# Antibody Fv variants against a Flavobacterium Hpt domain-containing protein

The target is an Hpt domain-containing protein from Flavobacterium sp.

Target sequence: MAINYNLAKVFALADGDTDFVLKIARIFVEDVPKDLKELEKAIKQKKYEEAFLFAHKIKPSLELFGMLITHDDIILIESWAQLKGKRKEIAATFDSIKIQIGKAIKEIKKDYSIQ

Starting Fv, numbered sequentially along each chain: VH: QVQLLQGGAGLLKPSETLSLTCAVYGGSFRLYRWSWIRQPPGKGLEWIGEIKHNGRANYNPSLESRISISVDTSKNQVFLRVRFVTAADTAVYFCSGRGILTAGDPALDIWGQGTMVTVSS VL: DIVMTQSPLSLPVTPGEPASISCRSSQSLVLSNGYSNLVWYLQKPGQAPHLLIYLASFRDSGVPGRFSGSGSGTDFTLKISRVEVEDVGVYYCMQKSNGRFTFGQGTKLEIK

Computed backbone of the complex, before any changes:
Amino acid sequence: MAINYNLAKVFALADGDTDFVLKIARIFVEDVPKDLKELEKAIKQKKYEEAFLFAHKIKPSLELFGMLITHDDIILIESWAQLKGKRKEIAATFDSIKIQIGKAIKEIKKDYSIQ
Amino acid sequence: QVQLLQGGAGLLKPSETLSLTCAVYGGSFRLYRWSWIRQPPGKGLEWIGEIKHNGRANYNPSLESRISISVDTSKNQVFLRVRFVTAADTAVYFCSGRGILTAGDPALDIWGQGTMVTVSS
Amino acid sequence: DIVMTQSPLSLPVTPGEPASISCRSSQSLVLSNGYSNLVWYLQKPGQAPHLLIYLASFRDSGVPGRFSGSGSGTDFTLKISRVEVEDVGVYYCMQKSNGRFTFGQGTKLEIK
């Protein structure tokens, strides 16, 4: 049983199609880190609209993969961007998101034999 | 690049059943929610309903009793049926898609070309 | 359930002049992230609608910079800084809540 993600919603979408499950896992592993890198860059540069857009883009994938705590943290990033907050206010939240996504990706790659 | 190609058309008589098809190309059918929208001549847009790939649909309550939306996921097709049509059902009918992993949620970001349906009086 | 009300319903303009379209919702469209869930479409003559603006203020890819959306909560505005002839058509605001979409009545933008 995976500790850092849950594919119950992906299995419900797949309806027995195992190739679909693998495709979705590959998309997560490939796309989420890229968006996360852009989010980090936007936070450091105080580009609030970009930070919101990348956090917002990542958010549905976190829900789909059952990463509920990380999903709640990404909502905090969205709100921080809306309020044009200070970097120090969100740094710990972003670091937690980075760690949790990294753990989930490591597990997904192992479970589905993805490079 | 997802593309929607609409099929079916017509001139219908009152009380007949309208049947329309929307074929989906170039994308993952399961990652979208599919809607039907209609537009009577010279009037605004009216949402008819939305369906998931698993066949669960959600309808505009004002139209629900006569409407069914269905899918054939193996063929990437979405269907609309409207029973007991009247002249009030004369409209252009659009199919449209909403990606569940896009930043533009809830926007309907892909649209078919529209199908004109005329119900004679 | 949520009613979307646009004004004006008809908007004759001279090319090169600004245009402004208002949309009001009967209930707040504010999401938990603080943005409002309001979409703008343009339907050019003889075409399907196409997306202009989402989340009240974000332009879709390829939409010219002369289009801008603003507003929050219940009151929203679409502005065109300098109207061009290809901007002719009907503009719709839209929202989604409780699994249901509702559109404004449309604003027909015409060249004088």

Every structure and binding outcome here is a computed prediction, not a measurement.

## Heavy His53 to Leu

Q: What happens when heavy His53, in CDR-H2, becomes Leu?

A: Predicted affinity falls, so the starting design remains the incumbent, the best so far. His53 rests against target Leu13 and hydrogen-bonds to its backbone. The variant cannot be placed reliably, but a leucine side chain cannot form that bond, which may explain the loss.

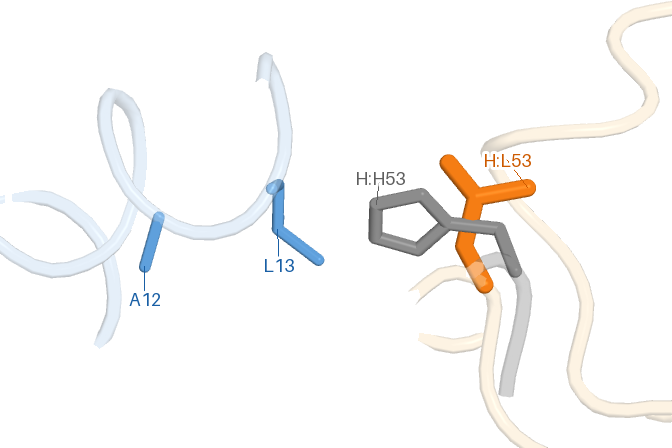
Heavy His53 to Leu, overlaid on the earlier pose near target Ala12 and Leu13, with the old side chain gray, the new one orange and the target's residues blue. Throughout, dashed lines are the polar contacts of just the one model drawn; some don't hold up in repeat predictions, and the text doesn't count them.

## Heavy Leu101 to Ile

Q: How does Ile compare with heavy Leu101 in CDR-H3?

A: Predicted binding is weaker. Leu101 sits against target Pro60 and Leu64, and the variant's position is uncertain. Isoleucine is just as large and nonpolar but branches nearer the backbone, so shape probably matters here.

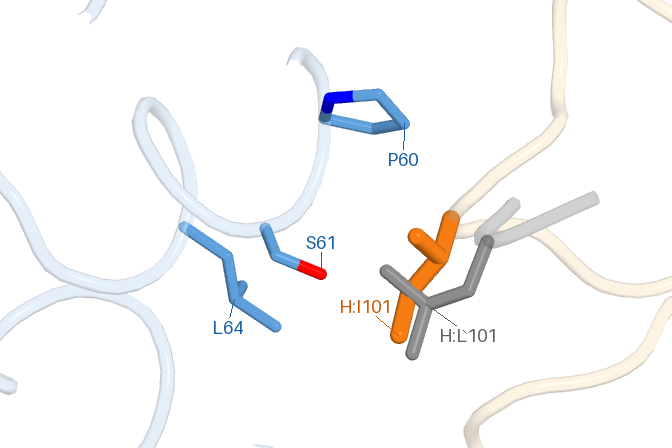
Heavy Leu101 to Ile, with target Pro60, Ser61 and Leu64.

## Light Tyr35 to Asp

Q: What follows from changing light Tyr35, in CDR-L1, to Asp?

A: The replacement is expected to reduce affinity. Tyr35 lies against target Phe52 and Gln82. No dependable arrangement emerges with Asp, whose short, charged side chain is probably a poor substitute for a ring beside a phenylalanine.

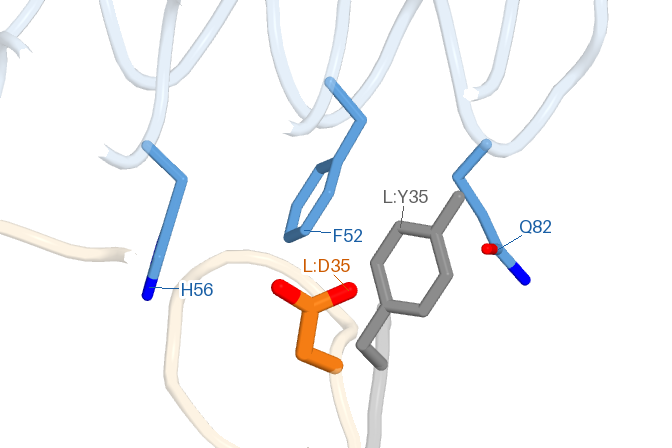
Light Tyr35 to Asp, overlaid on the earlier pose, with target Phe52, His56 and Gln82.

## Heavy Ser28 to Leu

Q: What is the effect of Leu in place of heavy Ser28, in CDR-H1?

A: Predicted affinity rises, and this variant becomes the incumbent. Ser28 has no consistent contact, whereas Leu28 reaches target Phe20 and Lys23. The larger side chain probably buries more nonpolar surface, which both the phenyl ring and lysine's hydrocarbon stem offer.

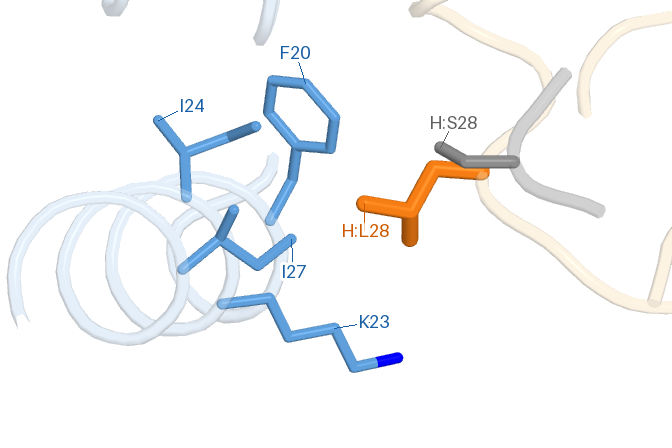
Heavy Ser28 to Leu, with target Phe20, Lys23, Ile24 and Ile27.

## Heavy His53 to Leu, alongside Leu28

Q: How does heavy His53 to Leu fare in the new incumbent?

A: Predicted binding is much weaker. His53 still touches target Leu13 and bonds to its backbone in the incumbent, while the variant again lacks a trustworthy placement. The repeated result suggests that nonpolar bulk cannot stand in for this polar ring.

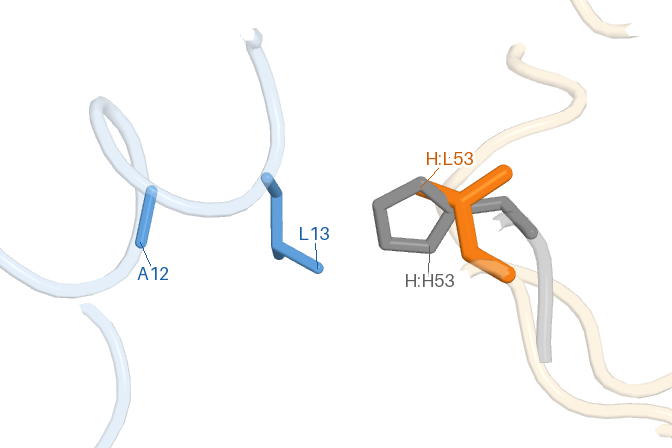
Heavy His53 to Leu, beside target Ala12 and Leu13.

## Heavy Arg30 to Leu

Q: What does Leu do at heavy Arg30, in CDR-H1?

A: Predicted affinity falls sharply. Arg30 hydrogen-bonds to the backbone of target Leu13 and Ala14, forms a salt bridge with Asp17, and leans on Ala14 and Phe20. The variant's contacts are unresolved, but leucine has neither the charge nor the hydrogen-bond donors to take over this likely anchoring role.

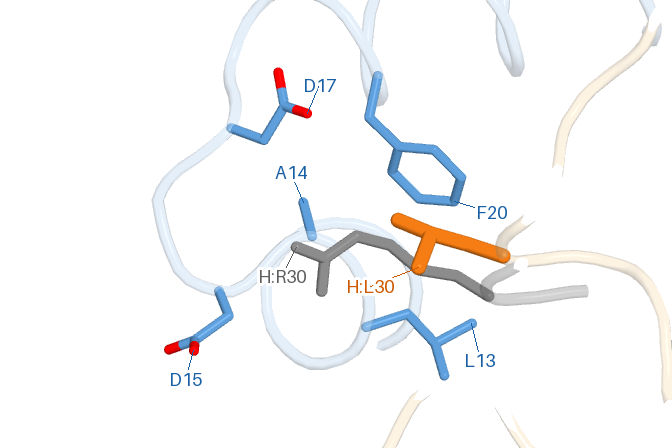
Heavy Arg30 to Leu, with target Leu13, Ala14, Asp15, Asp17 and Phe20.

## Heavy Leu101 to Val

Q: And if heavy Leu101 becomes Val?

A: This is expected to reduce affinity greatly, and the complex cannot be modelled with confidence. Valine branches near the backbone like isoleucine and is shorter, so it may fail to reach target Pro60 and Leu64 as leucine does.

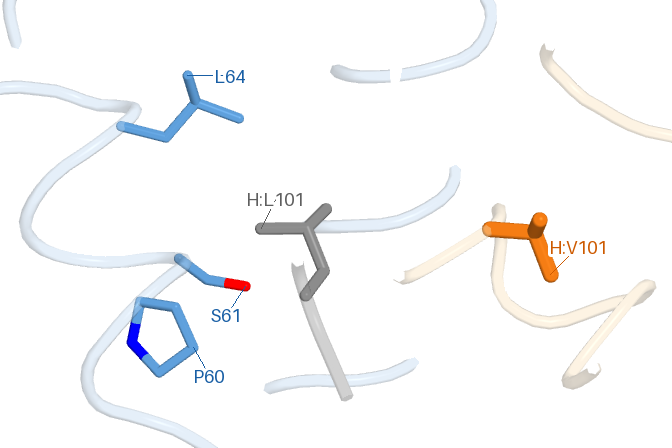
Heavy Leu101 to Val, overlaid on the earlier pose, with target Pro60, Ser61 and Leu64.

## Heavy Gly104 to Ser

Q: What comes of replacing heavy Gly104, in CDR-H3, with Ser?

A: Predicted binding is stronger, and Ser104 joins the incumbent. Neither residue touches the target consistently, so contacts do not explain the gain. Serine is less flexible than glycine and might steady the loop.

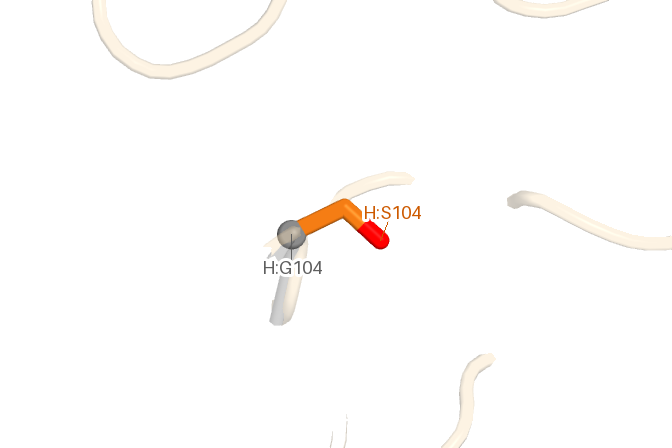
Heavy Gly104 to Ser, with no target residue near enough to draw.

## Light Leu31 to Glu

Q: How does the design respond when light Leu31, in CDR-L1, becomes Glu?

A: Predicted affinity is essentially unchanged, and the incumbent stays. Neither side chain holds a contact with the target, which probably explains why a new charge matters so little.

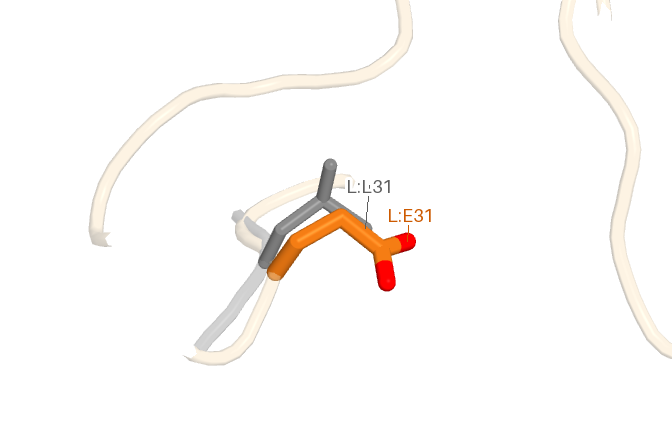
Light Leu31 to Glu, with no target residue within drawing range.

## Heavy Leu31 to Tyr and Arg33 to Leu; light Tyr35 to Phe and Leu55 to Val

Q: What results from combining heavy Leu31 to Tyr, heavy Arg33 to Leu, light Tyr35 to Phe and light Leu55 to Val?

A: Predicted binding is far weaker. In the incumbent, heavy Leu31 (CDR-H1) meets target Phe20 and Ile24, while heavy Arg33 has no regular partner. Light Tyr35 meets target Phe52 and Gln82, and light Leu55 (CDR-L2) meets target Phe52 and His56. Added bulk at heavy 31 or shorter reach at light 55 could spoil the fit, but the variant has no reliable placement and no single replacement can be blamed.

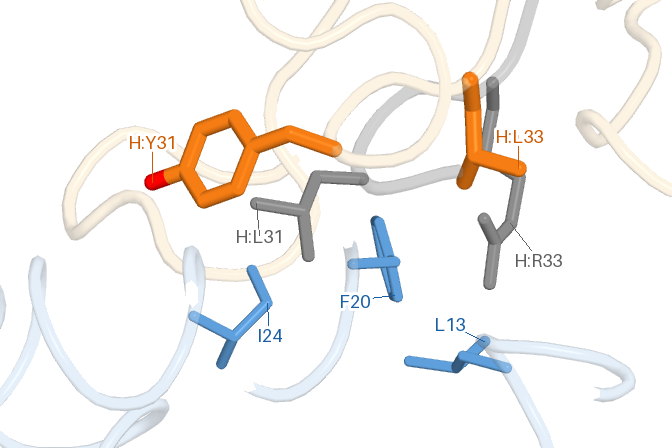
Heavy Leu31 to Tyr and Arg33 to Leu, with target Leu13, Phe20 and Ile24.

## Light Phe58 to Leu

Q: How does Leu perform in place of light Phe58, in CDR-L2?

A: Predicted affinity falls. Phe58 lies against target Phe52 and Leu53, whereas Leu58 keeps Phe52 but touches Glu49 instead of Leu53. A broad aromatic ring probably covers this nonpolar patch better.

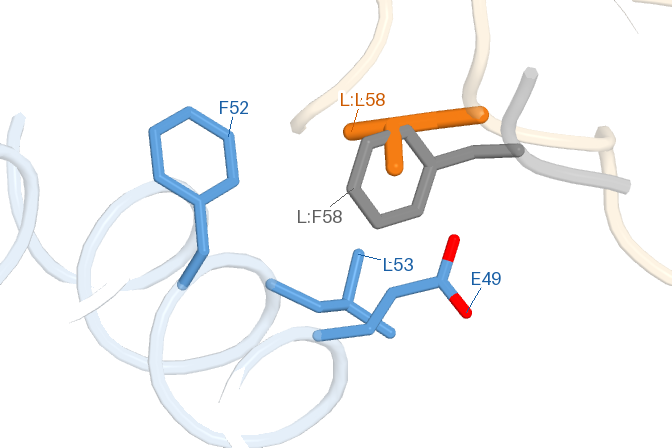
Light Phe58 to Leu, with target Glu49, Phe52 and Leu53.

## Heavy Leu31 to Phe

Q: What happens with Phe at heavy Leu31?

A: A large reduction in affinity is expected. Leu31 nestles against target Phe20 and Ile24, and how the variant sits is unclear. Phenylalanine is also nonpolar, so its bulk and rigidity are the likelier problem. That fits the earlier combination containing heavy Tyr31.

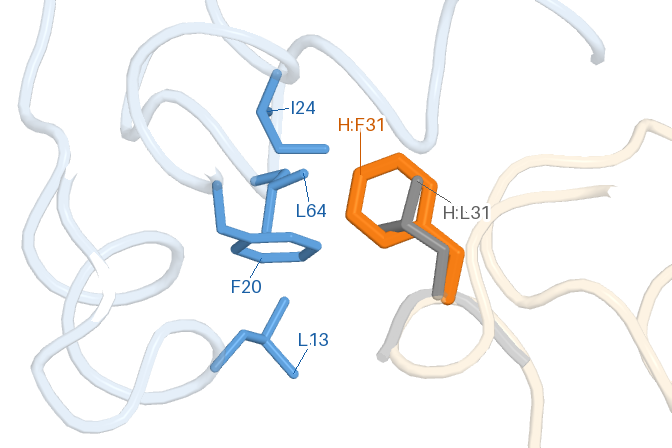
Heavy Leu31 to Phe, with target Leu13, Phe20, Ile24 and Leu64.

## Heavy Leu101 to Thr; light Gly34 to Gln, Tyr54 to Thr and Phe58 to Asn

Q: What is the joint effect of heavy Leu101 to Thr, light Gly34 to Gln, light Tyr54 to Thr and light Phe58 to Asn?

A: Predicted affinity falls steeply. In the incumbent, heavy Leu101 contacts target Pro60 and Leu64, and the backbone of light Gly34 (CDR-L1) hydrogen-bonds to target Gln82. Light Tyr54, in the framework, touches target Leu53, and light Phe58 covers target Phe52 and Leu53. The variant yields no credible arrangement. Trading large hydrophobic side chains for small polar ones plausibly costs packing, though the individual effects cannot be separated.

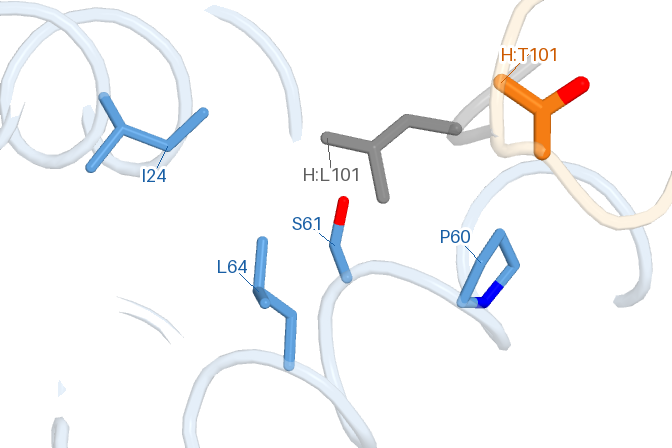
Heavy Leu101 to Thr, overlaid on the earlier pose, with target Ile24, Pro60, Ser61 and Leu64.

## Heavy Arg33 to His and Pro106 to Asn; light Leu31 to Glu and Ser57 to Lys

Q: How do heavy Arg33 to His, heavy Pro106 to Asn, light Leu31 to Glu and light Ser57 to Lys fare together?

A: The combination is expected to enhance affinity, and all four replacements enter the incumbent. In CDR-L2, light Ser57 has no lasting contact, but Lys57 lies against target Glu49 and forms a salt bridge with it. The other three positions have no steady target contact before or after.

Elsewhere, heavy Asp105 in CDR-H3 now touches and hydrogen-bonds to target His56, while light Leu55 loses its contact with that histidine. The salt bridge and a shifted CDR-H3 are both plausible contributors, but neither is tested alone. Light Glu31 made little difference by itself earlier.

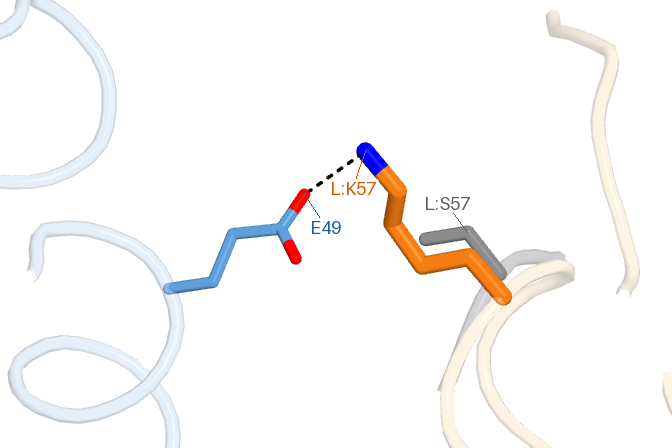
Light Ser57 to Lys, with target Glu49.

## Light Phe58 to Asp

Q: What happens when light Phe58 becomes Asp?

A: Predicted binding is much weaker, so the incumbent stands. Phe58 now spans target Glu49, Phe52 and Leu53. Asp58 keeps only the Leu53 contact and brings its negative charge close to Glu49, and the salt bridge from light Lys57 disappears. Repulsion probably compounds the loss of the ring.

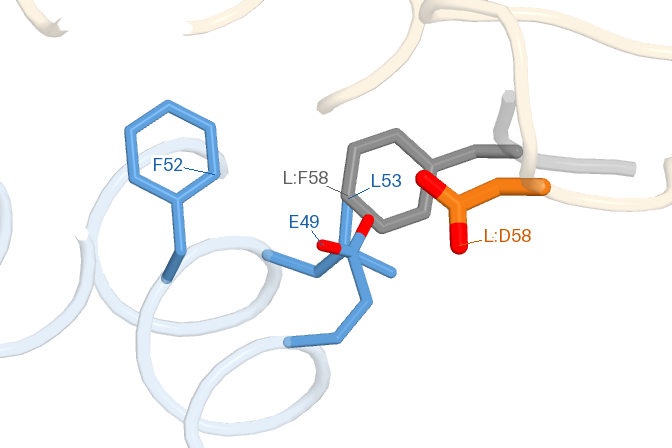
Light Phe58 to Asp, with target Glu49, Phe52 and Leu53.

## The final design

The best design carries heavy Ser28 to Leu, Arg33 to His, Gly104 to Ser and Pro106 to Asn, plus light Leu31 to Glu and Ser57 to Lys. Its predicted binding is far stronger than that of the starting design, and its interface is modelled with confidence.

Final sequence: VH: QVQLLQGGAGLLKPSETLSLTCAVYGGLFRLYHWSWIRQPPGKGLEWIGEIKHNGRANYNPSLESRISISVDTSKNQVFLRVRFVTAADTAVYFCSGRGILTASDNALDIWGQGTMVTVSS VL: DIVMTQSPLSLPVTPGEPASISCRSSQSLVESNGYSNLVWYLQKPGQAPHLLIYLAKFRDSGVPGRFSGSGSGTDFTLKISRVEVEDVGVYYCMQKSNGRFTFGQGTKLEIK

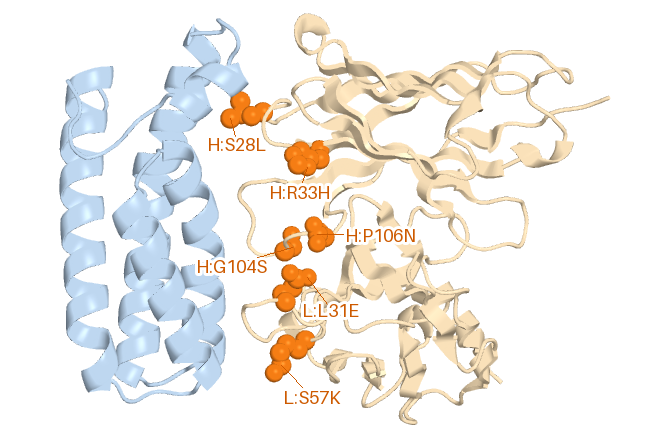
The whole final complex, with the target pale blue, the binder pale orange and side chains that differ from the start as orange spheres.

## What this target wants from a binder

On the heavy chain, the predictions favor leucines at 28 and 31 around target Phe20, and at 101 against target Pro60 and Leu64. They favor Arg30 for target Asp17 and the nearby backbone. They also prefer His53 to leucine beside target Leu13, although its hydrogen bond is absent from the final model.

On the light chain, they favor aromatic rings at 35 and 58 over target Phe52 and Leu53, with Asn33 and Tyr54 adding packing. The salt bridge from light Lys57 to target Glu49 and the bond from heavy Asp105 to target His56 accompany a predicted gain, though only as part of a combination. Heavy Ser104 is preferred to glycine without any steady contact.

The predictions argue against aromatic bulk at heavy 31, branching near the backbone at heavy 101, leucine in place of heavy Arg30 or His53, and acidic residues at light 35 or 58.